Our starting design is a nanobody that lays all three of its CDR loops against the strands and neighbouring loops of its target, a peptidase A2 domain-containing protein from the Parcubacteria group. Every structure and binding effect here is a model's prediction, not an experimental finding.

Here is the target: MAWSKYKYTCQADGEGGFACDLPFIVVKLHLGSRTMRVTALIDSGCTTTHIRTDIASALGLDLSAAKEKNSSGITGSAIGKHLKMQIEIEGHGGPFESPAVFIPSLPVPMLLGQNNFFDKFNVKFEKQKASFFIERIAD

And here is the starting binder: QVQLVESGGGLVQAGGSLRLSCAASGFTSRHIIIYWYRQAPGKEREWVAAIDLSDGETEYADSVKGRFTISRDNAKNTVYLQMNSLKPEDTAVYYCYVGLIREYWGQGTQVTVSA

Computed backbone of the complex, before any changes:
């Protein structure tokens, strides 16, 4: 009942078929009254949510005050700018606050990591059905 | 393979219009956002507009709001950027982009706006 169903994203595999291996969702980032939808990969191997720096520019977010820190994830390690973000998964109880690191060379727009996405949401992967599910954890 | 092919660039006078196309293929999901970026010589690439393929929701950079319109034709797997009231500062190579496991960029199409 509280679970929302999502399909894996598929890409051409170079052999005339498709590989359906990408658990992407669309999230909404908030900065005051401004919002922007961003494609995010669910990444349980990532500690802090990663956001590509051009997304900050698009939202009008000033990164000059952010602390620099090493970050690592599926794309390797890089030095990034750390800020807290308001993130919303539509249909799941409005925005939540999450630490985020902004990385210039991220190959996807955003990765959803352990802090605070997996702290606030249950995720169920049914890979054989090319589906996954998200449920917000009650407070 | 994911492929993005831009077309429709050219030379236009200030105040004129152009329509860019991005033919997109190699993925099967409605939960994908297609972006337009641009890059002028000697500058960092700059986000211009985005469209969510699932519901057609759009977002625009402040510098183009009210002048540019992004749209889609799902039957043709094509995203369009209608550019009106063009200014010399809109001169750039325009790229479409999708971020999956890796970045996918088109080859780019040149837009030149003469004063």
């Amino acid at each position: 009942m509280a679970w929302s169903k999502y399909k894996y994203t598929c890409q051409a595999d170079g052999e005339g078929g498709f590989a359906c291996d990408l658990p992407f969702i669309v999230v909404k980032l908030h900065l005051g009254s401004r919002t922007m939808r961003v494609t995010a990969l669910i990444d349980s191997g990532c500690t802090t949510t990663h956001i590509r720096t051009d997304i900050a520019s698009a939202l009008g977010l000033d990164l000059s005050a952010a602390k620099e820190k090493n970050s690592s994830g599926i794309t390797g390690s890089a030095i990034g700018k750390h800020l807290k973000m308001q993130i919303e998964i539509e249909g799941h109880g409005g925005p939540f606050e999450s630490p985020a690191v902004f990385i210039p060379s991220l190959p996807v727009p955003m990765l959803l990591g352990q802090n605070n996405f997996f702290d606030k949401f249950n995720v169920k992967f049914e890979k054989q059905k090319a589906s996954f599910f998200i449920e917000r954890i009650a407070d | 393979q994911v492929q993005l092919v831009e077309s429709g660039g050219g030379l236009v006078q200030a105040g004129g219009s152009l329509r860019l196309s991005c033919a997109a293929s190699g993925f099967t999901s409605r939960h994908i956002i297609i972006y337009w970026y641009r890059q002028a010589p000697g500058k960092e690439r700059e986000w211009v507009a985005a469209i969510d393929l699932s519901d057609g929701e759009t977002e625009y950079a402040d510098s183009v709001k009210g002048r540019f319109t992004i749209s889609r034709d799902n039957a043709k797997n094509t995203v369009y950027l209608q550019m009106n009231s063009l200014k010399p500062e809109d001169t750039a190579v325009y790229y479409c982009y999708v971020g999956l496991i890796r970045e996918y960029w088109g080859q780019g199409t040149q837009v030149t706006v003469s004063a």

Numbering is sequential along each chain, without an antibody scheme. In CDR1, Gly26 and Thr28 hydrogen-bond backbone to backbone with target Ala12 and Cys10, while Ile33 rests on target Val26, Arg37 and Val38. In CDR2, Asp52 and Asp55 form salt bridges with that same Arg37. In CDR3, Leu100 covers target Gln11, Leu22 and Phe24, and Ile101 joins it on Leu22. Each step mutates the current lead, the best binder so far.

We begin with p.Leu53Pro, p.Gly99Asp and p.Glu103Gln. Leu53 has no stable contact, Gly99 grazes target Phe24, Thr39 and the Pro107–Pro109 loop, and Glu103 lies against target Pro107, sharing a backbone hydrogen bond. The prediction marks this set as affinity-reducing, so we keep the starting design. The variant has no reliable pose, and this step alone cannot single out a cause.

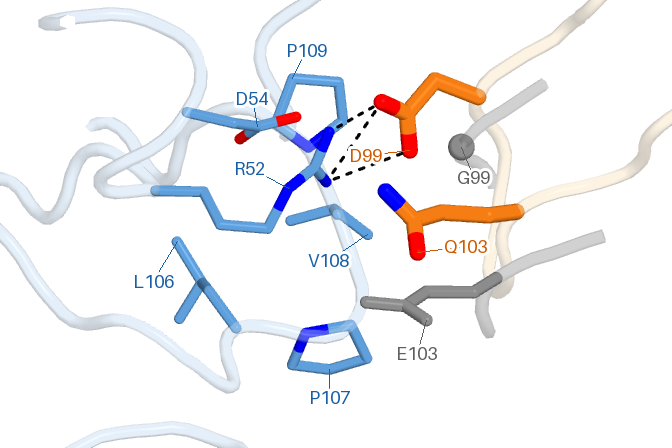
Binder p.Gly99Asp and p.Glu103Gln near target Arg52, Asp54 and Leu106–Pro109, with old side chains gray, new ones orange and target residues blue. Throughout, dashed lines are the polar contacts of just the one model drawn; the text counts only contacts that most of the models share.

Next come p.Asp55Trp, p.Glu57Asp and p.Gly99Phe. Asp55 pairs with target Arg37, Glu57 leans on that arginine, and Gly99 skims target Phe24 and its neighbours. With these in place, the modelled binder plausibly binds worse, and we set them aside. It cannot be placed with confidence, though losing an acid beside Arg37 or crowding position 99 could contribute.

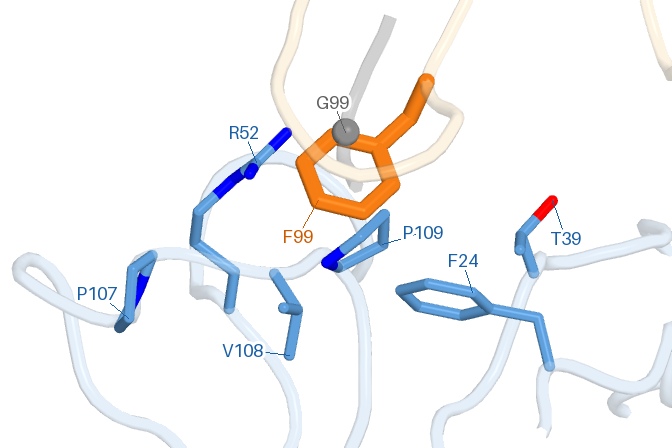
Binder p.Gly99Phe among target Phe24, Thr39, Arg52 and Pro107–Pro109.

Now take p.Asp55Gly, p.Tyr97Ile and p.Tyr104Asn. Asp55 has its salt bridge, while Tyr97 and Tyr104 hydrogen-bond to target Arg52 and Gln11 respectively. Once these mutations are in, affinity is expected to be far lower, so the current lead stands. No dependable pose emerges, but giving up several polar contacts together may be the cost.

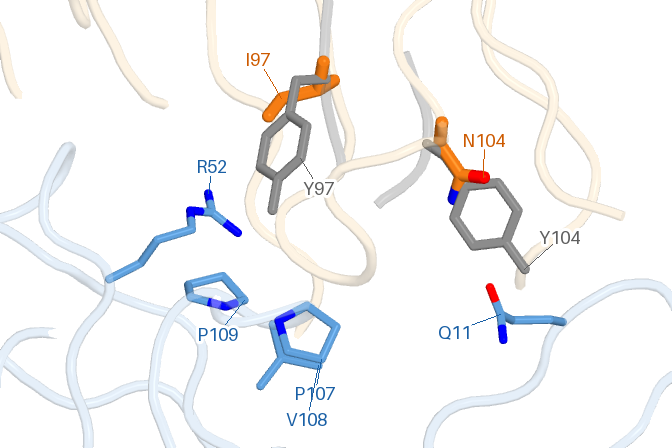
Binder p.Tyr97Ile and p.Tyr104Asn with target Gln11, Arg52 and Pro107–Pro109.

We return to p.Leu53Pro and p.Glu103Gln, this time as a pair. Leu53 still lacks a partner, and Glu103 sits on target Pro107. In predicted binding, the pair is superior to the current lead, and both carry forward. Gln103 stays on Pro107 and hydrogen-bonds to the backbone of target Leu106, while Pro53 makes no lasting contact. In CDR1, Thr28 gains packing against target Cys10 and Ile32 against target Phe24, although Ser29 loses its hydrogen bond to target Thr9. Proline may stiffen CDR2, or the neutral amide may suit the target loop better. Our opening step differs only by p.Gly99Asp, so that mutation appears harmful in this background.

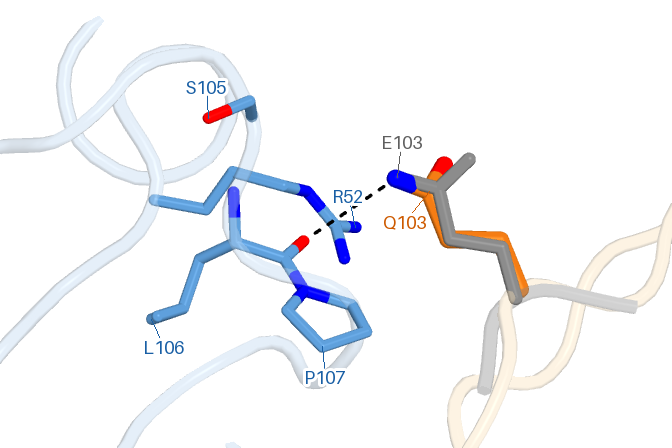
Binder p.Glu103Gln beside target Arg52, Ser105, Leu106 and Pro107.

The next step combines p.Asp52Met, p.Gly99Asp and p.Ile101Leu. Asp52 pairs with target Arg37, Gly99 brushes target Phe24, Pro107 and Pro109, and Ile101 touches target Leu22. The computed verdict is affinity-enhancing, and all three join the current lead. Met52 lies along Arg37, Leu101 keeps the Leu22 contact, and Asp99 forms a salt bridge with target Arg52 while resting on Pro109.

Elsewhere, binder Pro53 reaches target Val26, and binder Glu57 takes up a salt bridge with Arg37, though close to the like charge of target Glu90. Binder Ile33 and Tyr37 lose their hydrogen bonds to target Thr39 and Asp54. The new charge pairs plausibly help, but given its earlier showing, Asp99 either depends on its companions or is outweighed by their benefit.

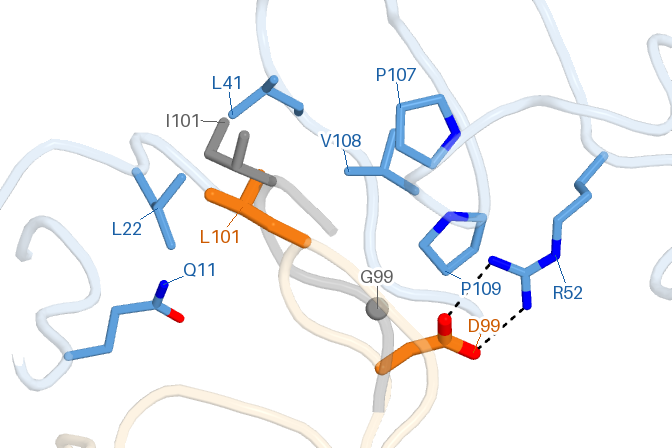
Binder p.Ile101Leu and p.Gly99Asp with target residues including Leu22, Arg52 and Pro109.

Then we have p.Ser54Asn, at a CDR2 position with no persistent target contact. With it in place, the modelled binder plausibly binds better, and this becomes the current lead. Asn54 finds no stable partner either, so the contacts do not explain the gain.

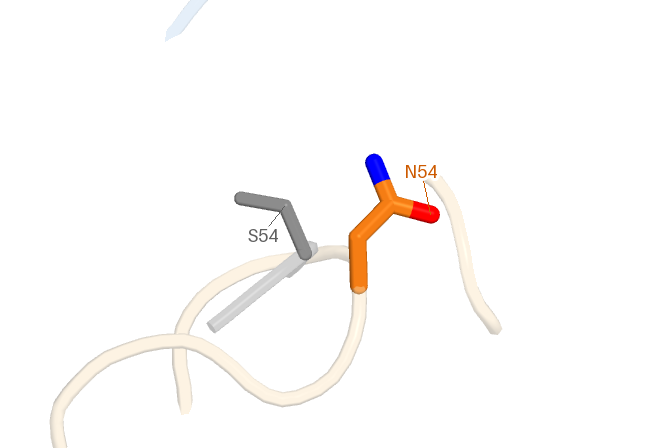
Binder p.Ser54Asn, with no target residue near enough to be drawn.

Consider p.Phe27Leu, p.Ile32Arg and p.Pro53Leu. Phe27 rests on target Gln11, Ile32 on target Phe24 and Thr39, and Pro53 on target Val26. Once these are in the sequence, predicted affinity is far lower, and we leave them behind. The binder shifts, with Leu27 and Leu53 holding no contact. Arg32 hydrogen-bonds to the backbone of target Phe24 and binder Arg30 pairs with target Asp21, but CDR1 loses its backbone bonds to target Cys10 and Ala12. That pairing probably matters more than what replaces it.

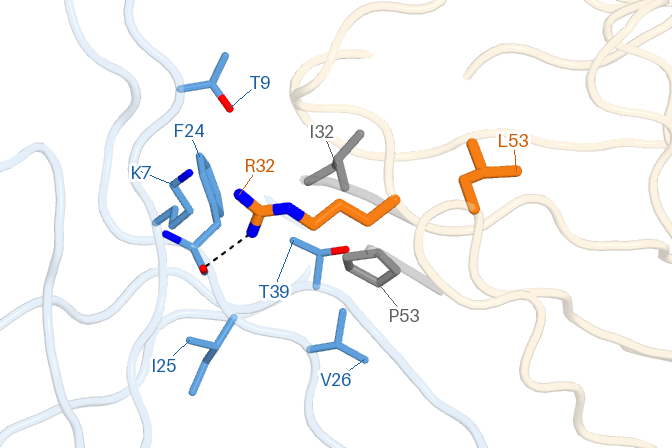
Binder p.Ile32Arg and p.Pro53Leu facing target residues including Phe24, Val26 and Thr39.

We turn to p.Gly26Ala and p.Leu100Gln. Gly26 bonds to the backbone of target Ala12, and Leu100 by now only skims target Leu22, Phe24 and their surroundings. For binding, the model rates this variant far inferior to the current lead, which stays. Gln100 settles against target Phe24 and Thr39, but the pose moves and CDR1 again loses its backbone pairing. New hydrogen bonds elsewhere apparently fail to compensate, and either mutation could drive the shift.

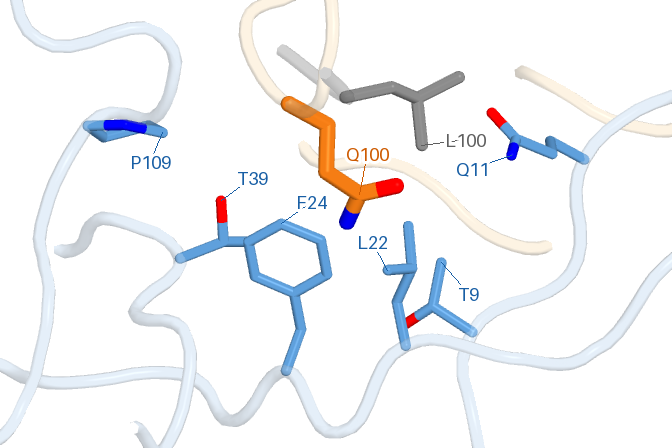
Binder p.Leu100Gln among target residues including Leu22, Phe24 and Thr39.

Next is p.Leu101Pro, where the leucine meets target Leu22. The prediction is strongly affinity-reducing, so leucine stays. Pro101 still touches Leu22, while binder Ile32 loses target Thr39. So small a change in contacts hardly explains the drop; proline may restrict the CDR3 backbone unfavorably.

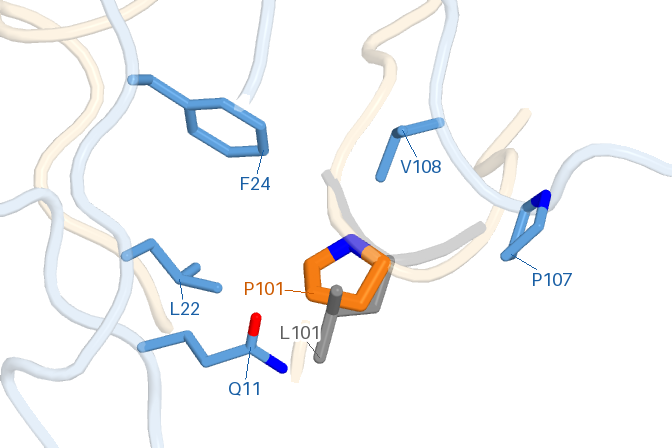
Binder p.Leu101Pro near target Gln11, Leu22, Phe24, Pro107 and Val108.

Now come p.Phe27Met, p.Met52Arg and p.Gln103Arg. In the current lead, these positions lie against target Gln11, Arg37 and Arg52 respectively. With the three in place, the binder is expected to bind far worse, and none is kept. There is no trustworthy pose, but each new arginine replaces a residue touching a target arginine, so repulsion is a reasonable guess.

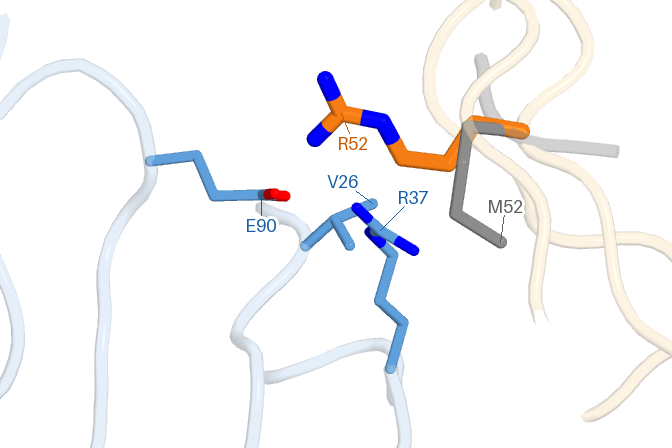
Binder p.Met52Arg with target Val26, Arg37 and Glu90.

Another step brings p.Tyr35Phe, p.Leu100Val and p.Leu101Lys. Tyr35 grazes target Arg37 and Val38, Leu100 skims the patch around target Phe24, and Leu101 rests on target Leu22. Once these are in, computed affinity is far lower, so we discard them. The binder adopts a different pose, with Phe35 against target Val26, Arg37 and Val38, Val100 only loosely engaged, and the Lys101 backbone bonded to target Arg52. Lysine may be a poor partner for nonpolar Leu22, although its effect is not isolated.

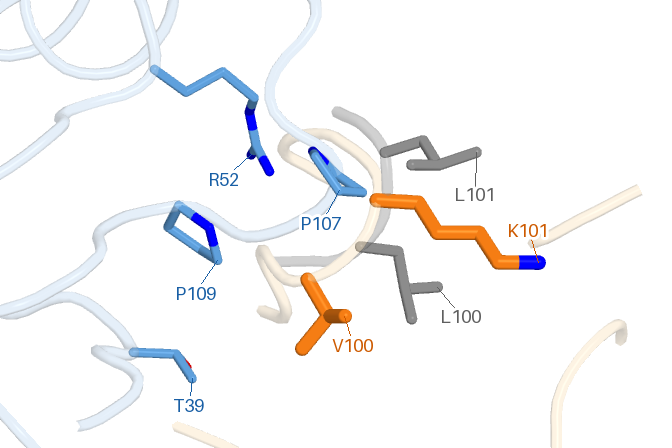
Binder p.Leu101Lys and p.Leu100Val near target Thr39, Arg52, Pro107 and Pro109, with the old binder laid onto the new pose.

What about p.Gly26Lys, at the glycine that bonds to target Ala12? In predicted binding it is inferior to the current lead, and glycine stays. Lys26 keeps the backbone bond and adds packing against Ala12. Binder Ile32, however, trades target Phe24 and Thr39 for Thr9, while binder Leu100 settles on Phe24. Glycine's backbone freedom may help seat the rest of CDR1.

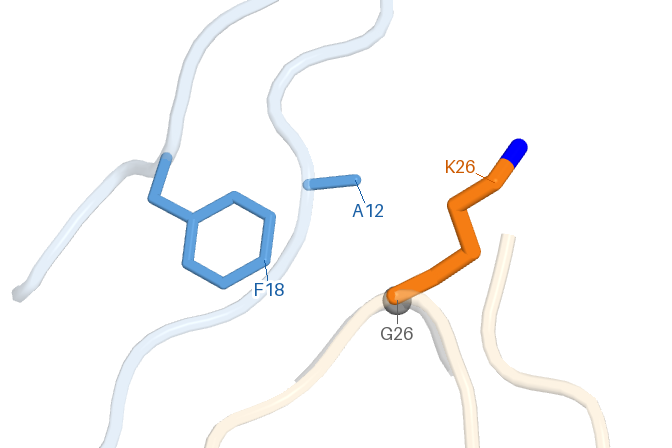
Binder p.Gly26Lys beside target Ala12 and Phe18.

Further along CDR1, p.Ile32Pro replaces the side chain lying on target Phe24 and Thr39. The model calls it strongly affinity-reducing, and we keep isoleucine. The pose is too uncertain to read, but proline could both bend the loop and remove useful nonpolar packing.

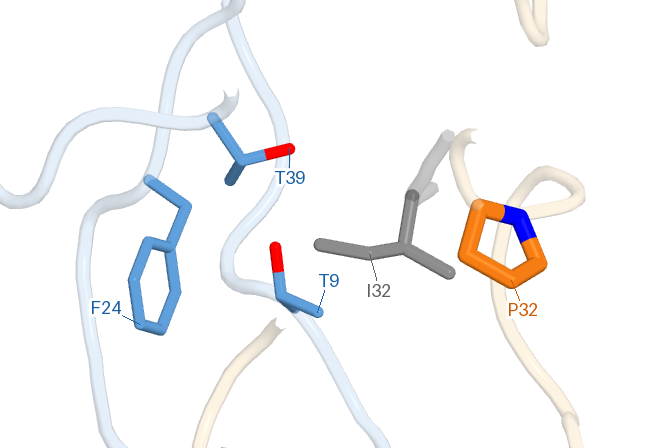
Binder p.Ile32Pro with target Thr9, Phe24 and Thr39.

In CDR3, p.Gln103Trp changes a residue resting against target Arg52. With tryptophan there, the modelled binder plausibly binds far worse, so glutamine remains. Trp103 still touches Arg52, and binder Ile32 loses target Thr39. The bulky ring may disturb the fit, but the contacts leave the size of the loss unexplained.

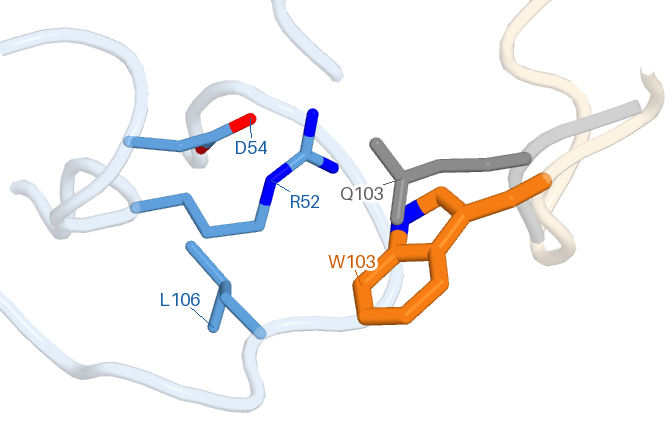
Binder p.Gln103Trp near target Arg52, Asp54 and Leu106.

Take p.Phe27Met, p.Tyr97Phe and p.Leu101Gly together. Phe27 contacts target Gln11, Tyr97 now only brushes target Arg52, and Leu101 covers target Leu22. Once they are in, affinity is predicted to be far lower, and the current lead holds. No convincing pose is found; stripping away the side chain that covers Leu22 is one possible cause.

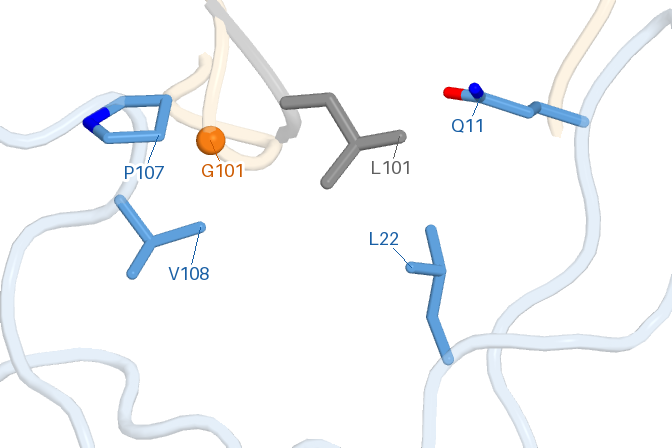
Binder p.Leu101Gly near target Gln11, Leu22, Pro107 and Val108, with the variant laid onto the earlier design's pose.

Now consider p.His31Phe and p.Glu59Gln. His31 leans on target Lys7 and hydrogen-bonds with target Tyr8 and Thr9, while Glu59 forms a salt bridge with target Arg37. In computed binding, the pair is far inferior to the current lead and is dropped. Phe31 retains only the Lys7 packing, and Gln59 merely grazes target Thr35 and Arg37. The lost polar interactions probably account for this, though we cannot divide the blame.

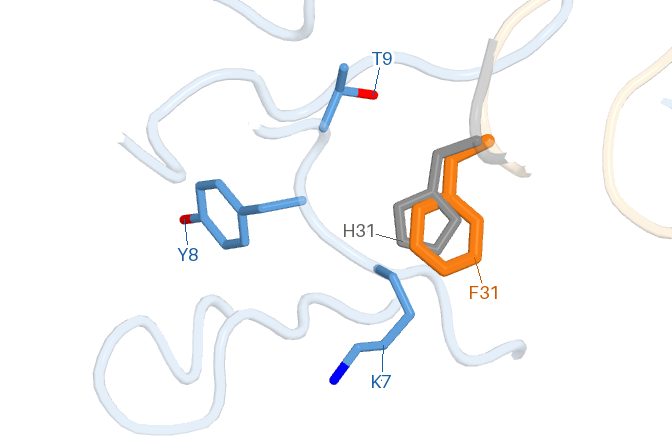
Binder p.His31Phe beside target Lys7, Tyr8 and Thr9.

The best design overall therefore carries p.Asp52Met, p.Leu53Pro, p.Ser54Asn, p.Gly99Asp, p.Ile101Leu and p.Glu103Gln. It is predicted to bind far better than the start, with moderate confidence in the modelled interface.

Here is its sequence: QVQLVESGGGLVQAGGSLRLSCAASGFTSRHIIIYWYRQAPGKEREWVAAIMPNDGETEYADSVKGRFTISRDNAKNTVYLQMNSLKPEDTAVYYCYVDLLRQYWGQGTQVTVSA

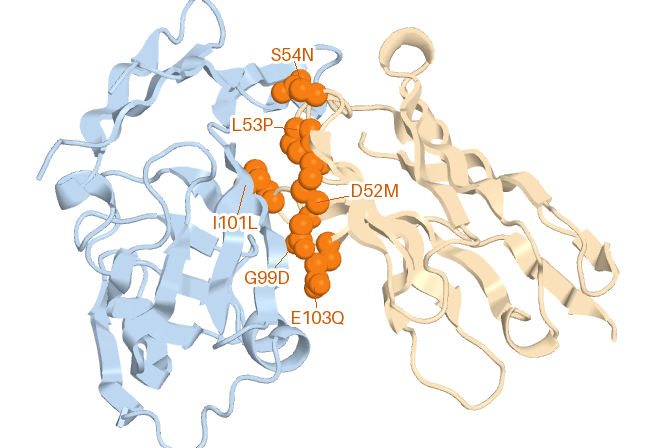
The whole final complex, with the target pale blue, the binder pale orange and the side chains that differ from the start as orange spheres.

So what does this target want? The predictions favor a CDR1 that pairs its backbone with target Cys10 and Ala12, using Thr28 and a flexible Gly26. They also favor a hydrogen-bonding His31, and nonpolar Ile32 and Ile33 over target Phe24, Val26 and Val38. Around target Arg37, the preferred CDR2 combines packing from Met52 with acids at 57 and 59. Binder Pro53 rests on target Val26, and binder Asn54 helps for reasons the contacts do not reveal. In CDR3, the favored arrangement puts Leu101 on target Leu22 and both Gln103 and Asp99 against target Arg52, with Asp99 supported only in the company of Met52 and Leu101.

The same predictions argue against proline at binder positions 32 or 101, lysine at 26 and tryptophan at 103. More tentatively, since those mutations come in groups, they discourage placing positive charge beside the target's arginines, neutralizing binder Glu59, and trading CDR1's backbone pairing for contacts elsewhere.